# Nanobody variants against a toluene ABC transporter substrate-binding protein

The target was the toluene ABC transporter substrate-binding protein.

Target sequence: MKKFIVCLILNFLSLSAYSTANDNNAGVDSYVNQLIKNGLEVFNDQNLTQDGKIAKSKMLILANLDLDWMAKFTLGVYRRTLTPEQIKQFTEVYGNYVSTVYADLVKNYHGQQPKVEQVRILDKGEFMVEMLIGTAKVNYLVRQKDASDNSSFKVSDVITEGVSMISSQQSEFMNILSNSGFDTLIDELVKKS

Starting nanobody, numbered sequentially along the chain: QVQLQESGGGLVQAGGSLRLSCAASGRTISDYDVGWYRQAPGKEREFVATISWEGDTYYADSVKGRFTISRDNAKNTVYLQMNSLKPEDTAVYYCAATNGDLGGRYAFIPIYKPYWGQGTQVTVSS

Predicted starting complex, target first:
């Protein structure tokens, strides 16, 4: 968790000019550049209070994360034993939790510029966006949710120095589910939201 | 944790059929998303098909309509029925399992540490 705070705040100038020349990469490059631009506009907005920056960052995160996919991933094998209603409740609580935790990182912003180093195609509509923020390697896993819609991109994972956010959360949540059950997991996430 | 063993590979004439099996031990296969991947000599491992723990199936464009993935929970086994085989289907076929149902192959990338079998050779002669 501490490593994510440092890495998410850092930024560098984008070099995405290489990527925007390709048809296959043009949609994802445009999406990532716009996401970086929107984030920096919030972080650098002199007309917002710190609470205002946090609130706008939450909206940006909620609009861009693939929360349904991420929530199901983080439940691991325990999603099989949960009802559809429990999964729906968890997905809402998880979205609030993730948006709150990562929106608070605006407090540690120091003017860094994210630098896109490479966009790797993993499969049709699935991309690894490799970034450098300061000296930290931060990769975004990006999916195109509708193959016919170049505007349907969502971020599905953030990987900081080789550590997956959703894999780490899965380990933590499965431990809580195994030891204390679903209601405790909900209470813990609400408390941290 | 889960251990996977592929079987059912072999030599077959073009146009023929094979059924691959992925038997699981140590854990219940229906707790996992299970996929088939293949690797031809000198090429990268590529996606073939997945079945989610909920039963949804996904296929690579190159195999749609010819291959069918299925699961038999009583036998703790996932199958790949391969029909209308072509020489370009020649590869080592690998079974993989992961904790994520995600509508595809996304949870099988190395960062998520999927469990892999040892592979079974499929050779399609013309």
């Amino acid at each position: 968790m501490k490593k994510f705070i440092v890495c998410l705040i850092l930024n560098f100038l984008s070099l995405s000019a290489y990527s925007t020349a390709n048809d296959n990469n043009a949609g994802v490059d445009s999406y990532v550049n716009q996401l970086i631009k929107n984030g920096l506009e919030v972080f650098n907005d002199q007309n917002l209070t710190q609470d205002g920056k946090i609130a706008k960052s939450k909206m940006l995160i909620l609009a861009n994360l693939d929360l349904d996919w991420m929530a199901k991933f983080t439940l691991g094998v325990y999603r099989r034993t949960l009802t559809p209603e429990q999964i729906k409740q968890f997905t809402e609580v998880y979205g609030n939790y993730v948006s709150t935790v990562y929106a608070d990182l605006v407090k540690n912003y120091h003017g860094q510029q994210p630098k896109v180093e490479q966009v790797r195609i993993l499969d049709k509509g699935e991309f690894m966006v490799e970034m450098l923020i300061g000296t930290a390697k931060v990769n975004y896993l990006v999916r195109q949710k509708d193959a016919s819609d170049n505007s349907s991109f969502k971020v599905s994972d953030v990987i900081t120095e080789g550590v997956s956010m959703i894999s780490s959360q899965q380990s933590e949540f499965m431990n809580i589910l195994s030891n204390s059950g679903f209601d405790t997991l909900i209470d813990e996430l609400v408390k941290k939201s | 944790q889960v251990q996977l063993q592929e079987s059912g590979g072999g030599l077959v004439q073009a146009g023929g059929s094979l059924r691959l099996s992925c038997a699981a031990s140590g854990r219940t296969i229906s707790d996992y998303d299970v996929g088939w991947y293949r690797q031809a000599p000198g090429k990268e491992r590529e996606f073939v098909a997945t079945i989610s723990w909920e039963g949804d199936t996904y296929y690579a464009d190159s195999v749609k309509g010819r291959f069918t993935i299925s699961r038999d929970n009583a036998k703790n086994t996932v199958y790949l029925q391969m029909n209308s085989l072509k020489p370009e289907d020649t590869a080592v076929y690998y079974c993989a399992a992961t904790n994520g149902d995600l509508g595809g192959r996304y949870a099988f990338i190395p960062i998520y540490k999927p469990y892999w079998g040892q592979g079974t050779q499929v050779t399609v002669s013309s």

All structures and binding effects described here came from computation rather than measurement.

## 1. Trp53Lys

According to the model, Trp53Lys likely diminished binding by a large margin. In the starting design, Trp53 of the binder's CDR2 lay against target Arg79 and Arg80, whereas the lysine variant could not be placed reliably. A positive charge beside two arginines, together with the loss of nonpolar surface, plausibly accounted for the decline. The starting design remained the incumbent.

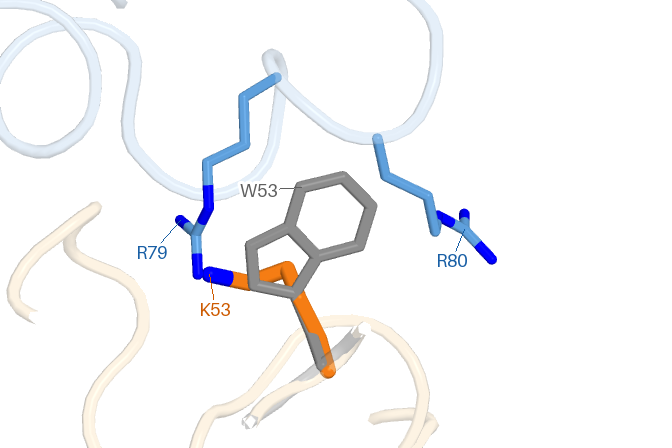
Trp53Lys is overlaid on the earlier pose, with the old side chain gray, the new one orange, and target Arg79 and Arg80 blue. Here and below, any dashes link polar atoms that lie close in one sampled model; the text counts only contacts that most of the models share.

## 2. Tyr112Trp

The predicted affinity of Tyr112Trp marked a decline from the incumbent. Tyr112 in CDR3 had contacted target Phe73, Leu141 and Ile166 and hydrogen-bonded to target Asp157. No dependable binding mode emerged with tryptophan, which lacks the hydroxyl and may have been too bulky for this site. The mutation was dropped.

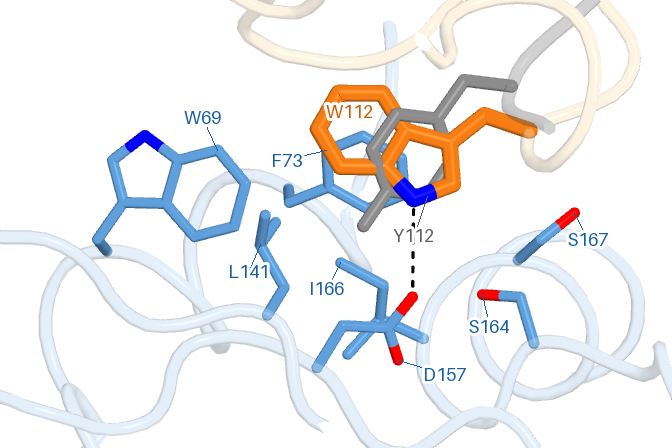
Tyr112Trp is shown among target residues including Phe73, Leu141, Asp157 and Ile166.

## 3. Ala107Tyr and Ile111Asn

Ala107Tyr with Ile111Asn was computed to be affinity-reducing. Within CDR3, Ala107 had made no consistent target contact, while Ile111 had rested on target Ile159. The variant's placement was uncertain. A polar amide would be a poor partner for isoleucine, but the added bulk at position 107 could also have contributed. Neither mutation was kept.

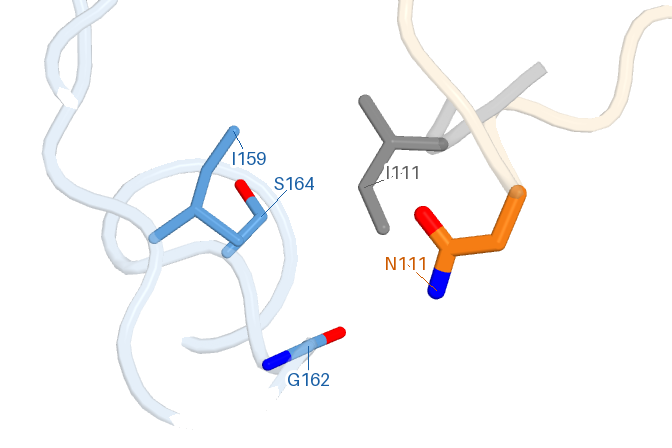
Ile111Asn is overlaid on the earlier pose beside target Ile159, Gly162 and Ser164.

## 4. Asp33Trp

Taken on its own, Asp33Trp appeared to disfavor binding in the model. Asp33 in CDR1 had formed a salt bridge with target Arg79, which a large, neutral indole could not reproduce. The variant had no well-defined pose and was set aside, suggesting that the charge pair helped to position the binder.

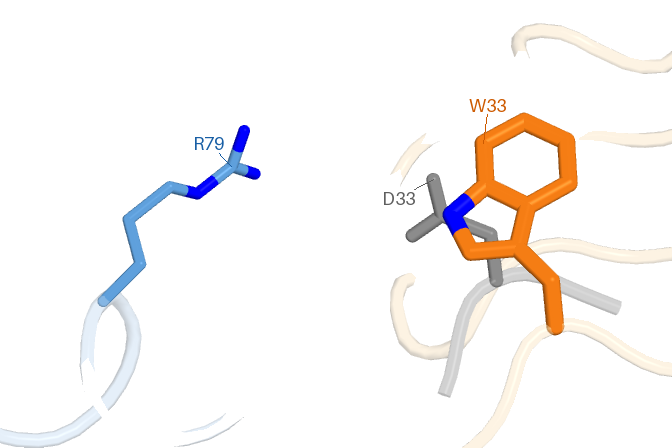
Asp33Trp is shown with target Arg79.

## 5. Arg105Tyr and Tyr112Asn

Per the model, Arg105Tyr with Tyr112Asn probably lowered affinity sharply. Binder Arg105 had leaned on target Asp123 and formed a salt bridge with it, while binder Tyr112 had engaged target Phe73, Leu141, Ile166 and Asp157. No reliable complex was obtained. Asparagine was probably too short and polar to replace the ring, although the two effects could not be separated. The incumbent stood.

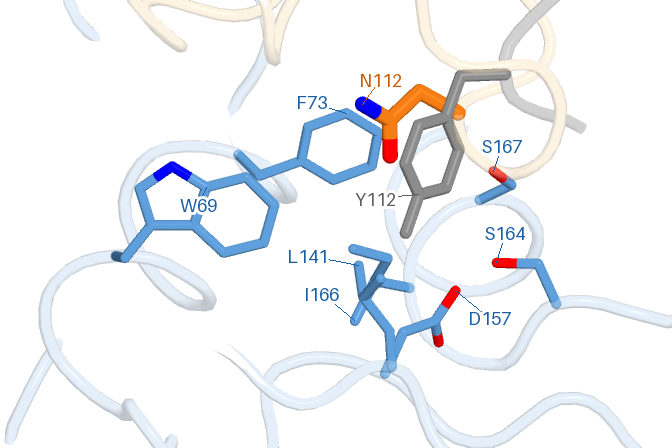
Tyr112Asn is shown with nearby target residues, including Phe73, Leu141, Asp157 and Ile166.

## 6. Leu102Val

The Leu102Val variant was predicted to lose affinity. Leu102 in CDR3 had packed against the aromatic rings of target Trp69 and Phe73. Valine is also hydrophobic, but it is shorter and branches closer to the backbone, so it may have failed to reach them. Its contacts could not be assigned with confidence, and leucine was retained.

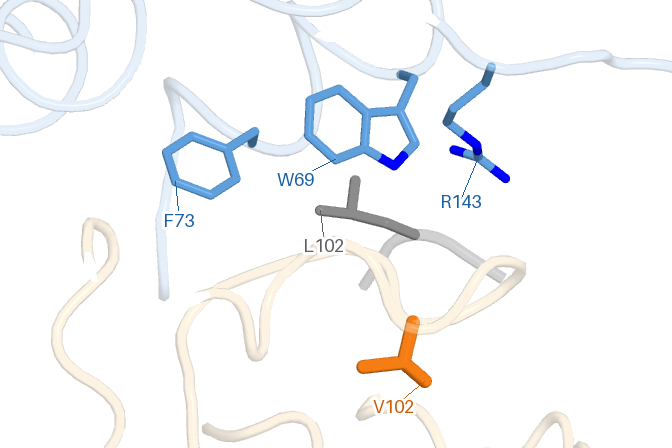
Leu102Val is superimposed on the earlier pose with target Trp69, Phe73 and Arg143.

## 7. Ser30Trp and Tyr112Trp

The model indicated that Ser30Trp with Tyr112Trp likely diminished binding. Ser30 in CDR1 had only grazed target Arg80, whereas binder Tyr112 had supplied both hydrophobic packing and the hydrogen bond to target Asp157. The variant lacked a trustworthy pose and was discarded. Tyr112Trp had already been unfavorable alone, and adding Ser30Trp did not rescue it.

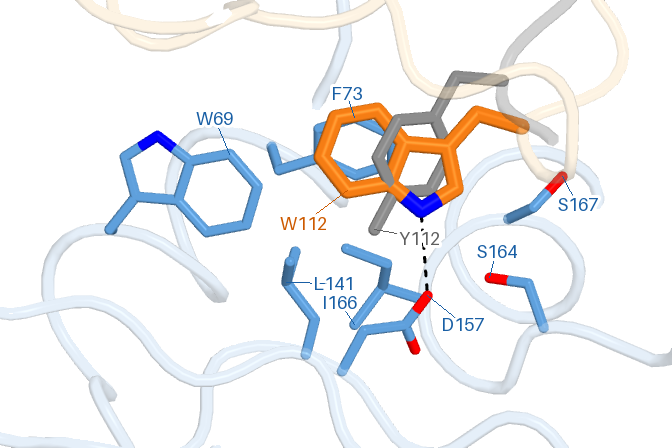
Tyr112Trp is shown in a site that includes target Trp69, Phe73, Leu141, Asp157 and Ile166.

## 8. Tyr112Leu

Computed affinity for Tyr112Leu showed a steep decline from the incumbent. Leucine preserved hydrophobic character but offered neither a ring for target Phe73 nor a hydroxyl for target Asp157, and the bound geometry was unresolved. Together with the milder loss for tryptophan, this suggested that the site favored an aromatic ring of tyrosine's size with a polar tip. Tyrosine stayed.

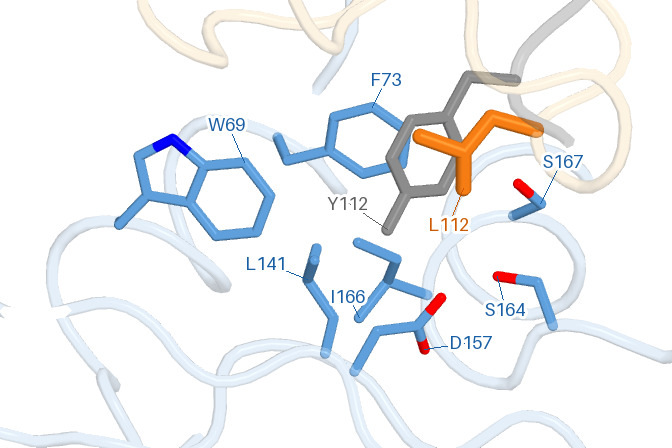
Tyr112Leu is shown with target residues including Phe73, Leu141, Asp157 and Ile166.

## 9. Gly103Trp

The prediction classed Gly103Trp as affinity-reducing. Gly103 in CDR3 had no persistent target contact, and the variant could not be positioned reliably, so the contacts did not explain the result. Tryptophan may have crowded the interface or disturbed a loop shape that depended on glycine. It was not carried forward.

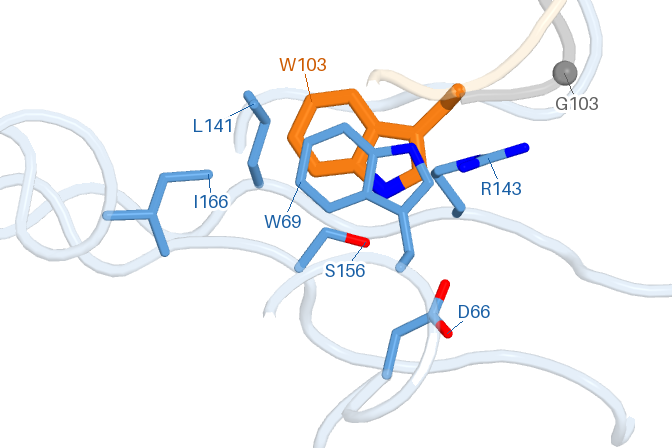
Gly103Trp is overlaid on the earlier pose among target Asp66, Trp69, Leu141, Arg143, Ser156 and Ile166.

## 10. Tyr106Phe and Ile111Val

Taken together, Tyr106Phe and Ile111Val appeared to favor binding in the model. In CDR3, Phe106 kept tyrosine's contacts with target Trp69, Glu126, Leu141 and Arg143, and Val111 still met target Ile159. Elsewhere, packing was lost between binder Ile109 and target Leu122, and between binder Tyr112 and target Leu141.

These contacts did not account for the gain. Trimming a hydroxyl and one carbon may have eased the loop's fit while preserving nonpolar surface, but neither mutation could be credited separately. The double variant became the incumbent.

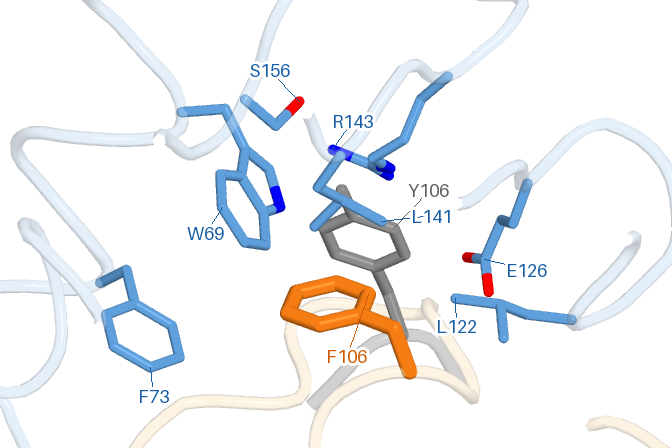
Tyr106Phe is shown with target residues including Trp69, Glu126, Leu141 and Arg143.

## 11. Asn99His and Val111Thr

Per the model, Asn99His with Val111Thr probably lowered affinity. In the incumbent, Asn99 of CDR3 hydrogen-bonded to target Gln170; histidine instead lay against target Val77. Binder Thr111 maintained the contact with target Ile159 but brought a hydroxyl to a nonpolar partner. Either the missing hydrogen bond or the added polarity could have been responsible, and both mutations were dropped.

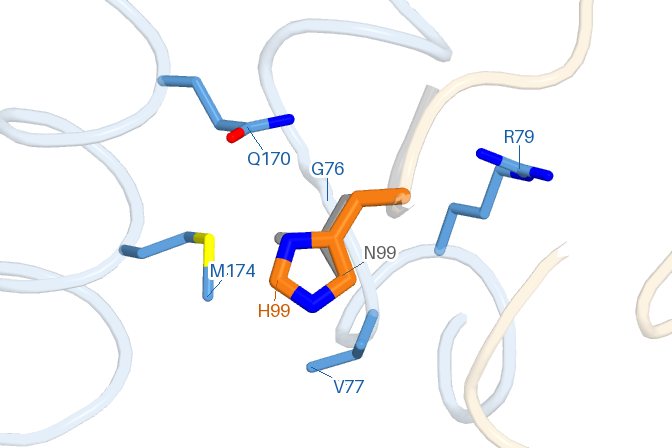
Asn99His is shown with target Gly76, Val77, Arg79, Gln170 and Met174.

## 12. Asp31Arg and Tyr32Leu

The variant carrying Asp31Arg and Tyr32Leu was expected to lose affinity. Asp31 in CDR1 had packed against target Val77, whereas arginine only brushed target Val77, Arg80 and Thr81. Binder position 32 made no stable contact before or after.

Binder Phe106 gained packing with target Ser156, as did binder Ile109 and Tyr112 with target Leu141, but this evidently did not compensate. Charge reversal near target Arg80 was a plausible cause, although a structural role for binder Tyr32 was not excluded. The incumbent was unchanged.

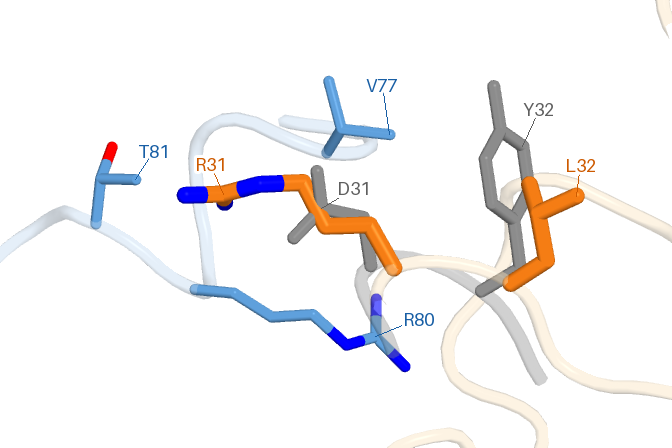
Asp31Arg and Tyr32Leu are shown with target Val77, Arg80 and Thr81.

## 13. Trp53Leu

According to the model, Trp53Leu likely enhanced binding. Leucine preserved the CDR2 contacts with target Arg79 and Arg80. New packing also appeared between binder Glu54, Phe106 and Ile109 and target Arg79, Ser156 and Leu141, respectively.

Given the earlier result for lysine, the position seemed to need an uncharged, nonpolar surface against the arginines. Leucine may have supplied it while letting neighboring residues approach more closely than the indole had. The mutation joined the incumbent.

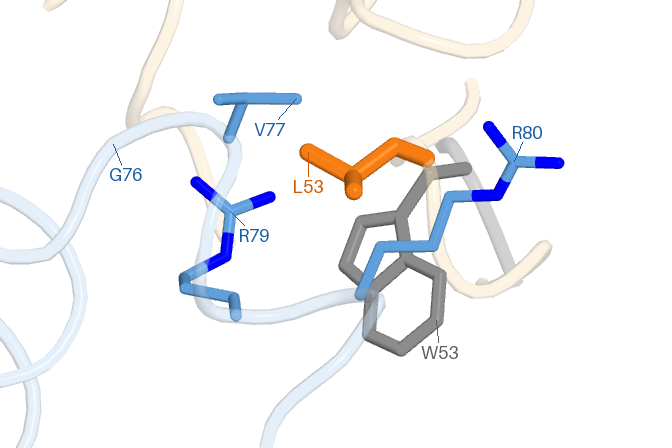
Trp53Leu is shown with target Gly76, Val77, Arg79 and Arg80.

## 14. Gly100Arg

Predicted affinity for Gly100Arg fell far below that of the incumbent. Gly100 in CDR3 had made only glancing contact with target Trp69, Phe73 and Arg79. Arginine packed against target Phe73 and hydrogen-bonded to target Gln170, but the contacts gained with Trp53Leu disappeared. A long cationic side chain near target Arg79 may have displaced the binder at a cost exceeding the local gains. Glycine was retained.

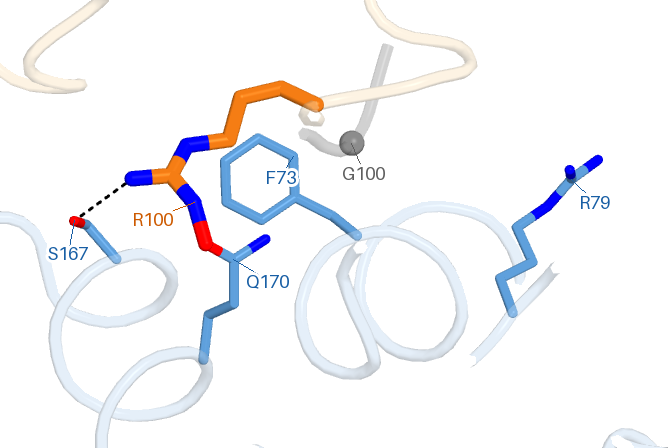
Gly100Arg is shown with target Phe73, Arg79, Ser167 and Gln170.

## 15. Arg105Gly

Arg105Gly was computed to be strongly affinity-enhancing. In the incumbent, Arg105 of CDR3 hydrogen-bonded to the backbone of target Leu122 and rested on target Asp123. Glycine instead used its own backbone to hydrogen-bond to target Glu126.

Contacts shifted elsewhere too. Binder Leu53 reached target Val77, and the backbone of binder Asn99 hydrogen-bonded to target Gln170. Binder Leu102 exchanged its packing with target Trp69, Lys72 and Arg79 for target Phe73. Removing the side chain plausibly let the loop settle into a better overall fit. This variant became the incumbent.

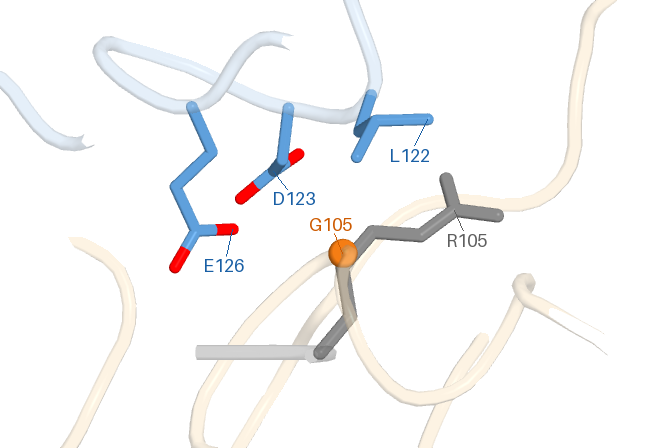
Arg105Gly is shown with target Leu122, Asp123 and Glu126.

## 16. Gly105Ile

On its own, Gly105Ile appeared to disfavor modelled binding severely. Binder Gly105 had provided the backbone hydrogen bond to target Glu126, and with isoleucine no credible pose remained. A β-branched residue adds bulk and restricts the backbone, so the result was consistent with a need for close approach or flexibility here. Glycine was kept.

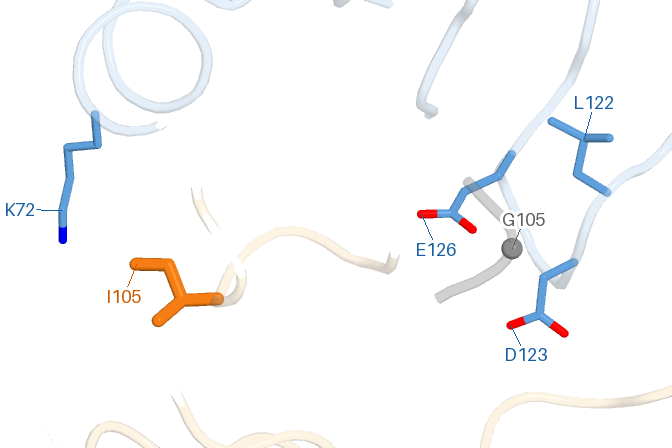
Gly105Ile is superimposed on the earlier pose with target Lys72, Leu122, Asp123 and Glu126.

## 17. Asp56Phe

Per the model, Asp56Phe probably did not alter affinity appreciably. Neither aspartate nor phenylalanine at this CDR2 position engaged the target consistently, which likely explained why so large a chemical change was tolerated. The mutation was not adopted.

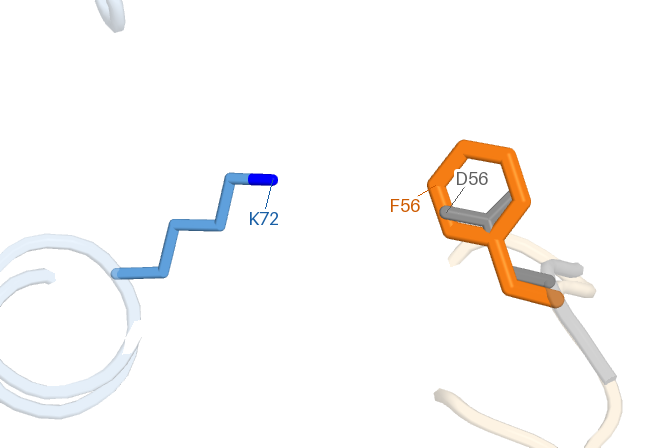
Asp56Phe is shown with target Lys72.

## Final design

The best design was variant 15, which carried Trp53Leu, Arg105Gly, Tyr106Phe and Ile111Val. It ranked far above the starting nanobody in predicted binding, and its interface was modelled with confidence.

Final sequence: QVQLQESGGGLVQAGGSLRLSCAASGRTISDYDVGWYRQAPGKEREFVATISLEGDTYYADSVKGRFTISRDNAKNTVYLQMNSLKPEDTAVYYCAATNGDLGGGFAFIPVYKPYWGQGTQVTVSS

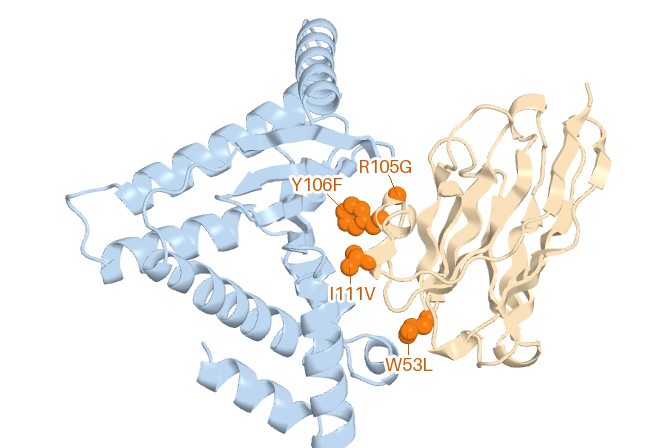
The final complex is shown with the target pale blue, the binder pale orange, and side chains that differ from the start as orange spheres.

## What the predictions favored

The predictions favored a CDR3 that presented aromatic and aliphatic side chains to the target's hydrophobic surface. Binder Tyr112 combined packing against target Phe73, Leu141 and Ile166 with a hydrogen bond to Asp157, and every variant replacing it ranked lower. Binder Phe106 lay among target Trp69, Leu122, Glu126, Leu141, Arg143 and Ser156. Binder Leu102 covered target Phe73, Ile109 met target Leu122, Met128 and Leu141, and Val111 met target Ile159 and Ser164. Glycine was preferred at binder positions 100, 103 and 105, probably because it let this loop sit close to the target.

Around target Arg79 and Arg80, the favored chemistry was acidic or compactly nonpolar. Binder Asp31, Asp33 and Glu54 formed salt bridges there in the final model, and leucine outperformed tryptophan at position 53.

The predictions argued against positive charge at binder positions 53 and 100, bulk at those three glycines, removal of the acid at 33, a shorter side chain at 102, and replacement of Tyr112. Arginine at 31 and polar residues at 111 also appeared best avoided, although that evidence came only from paired mutations.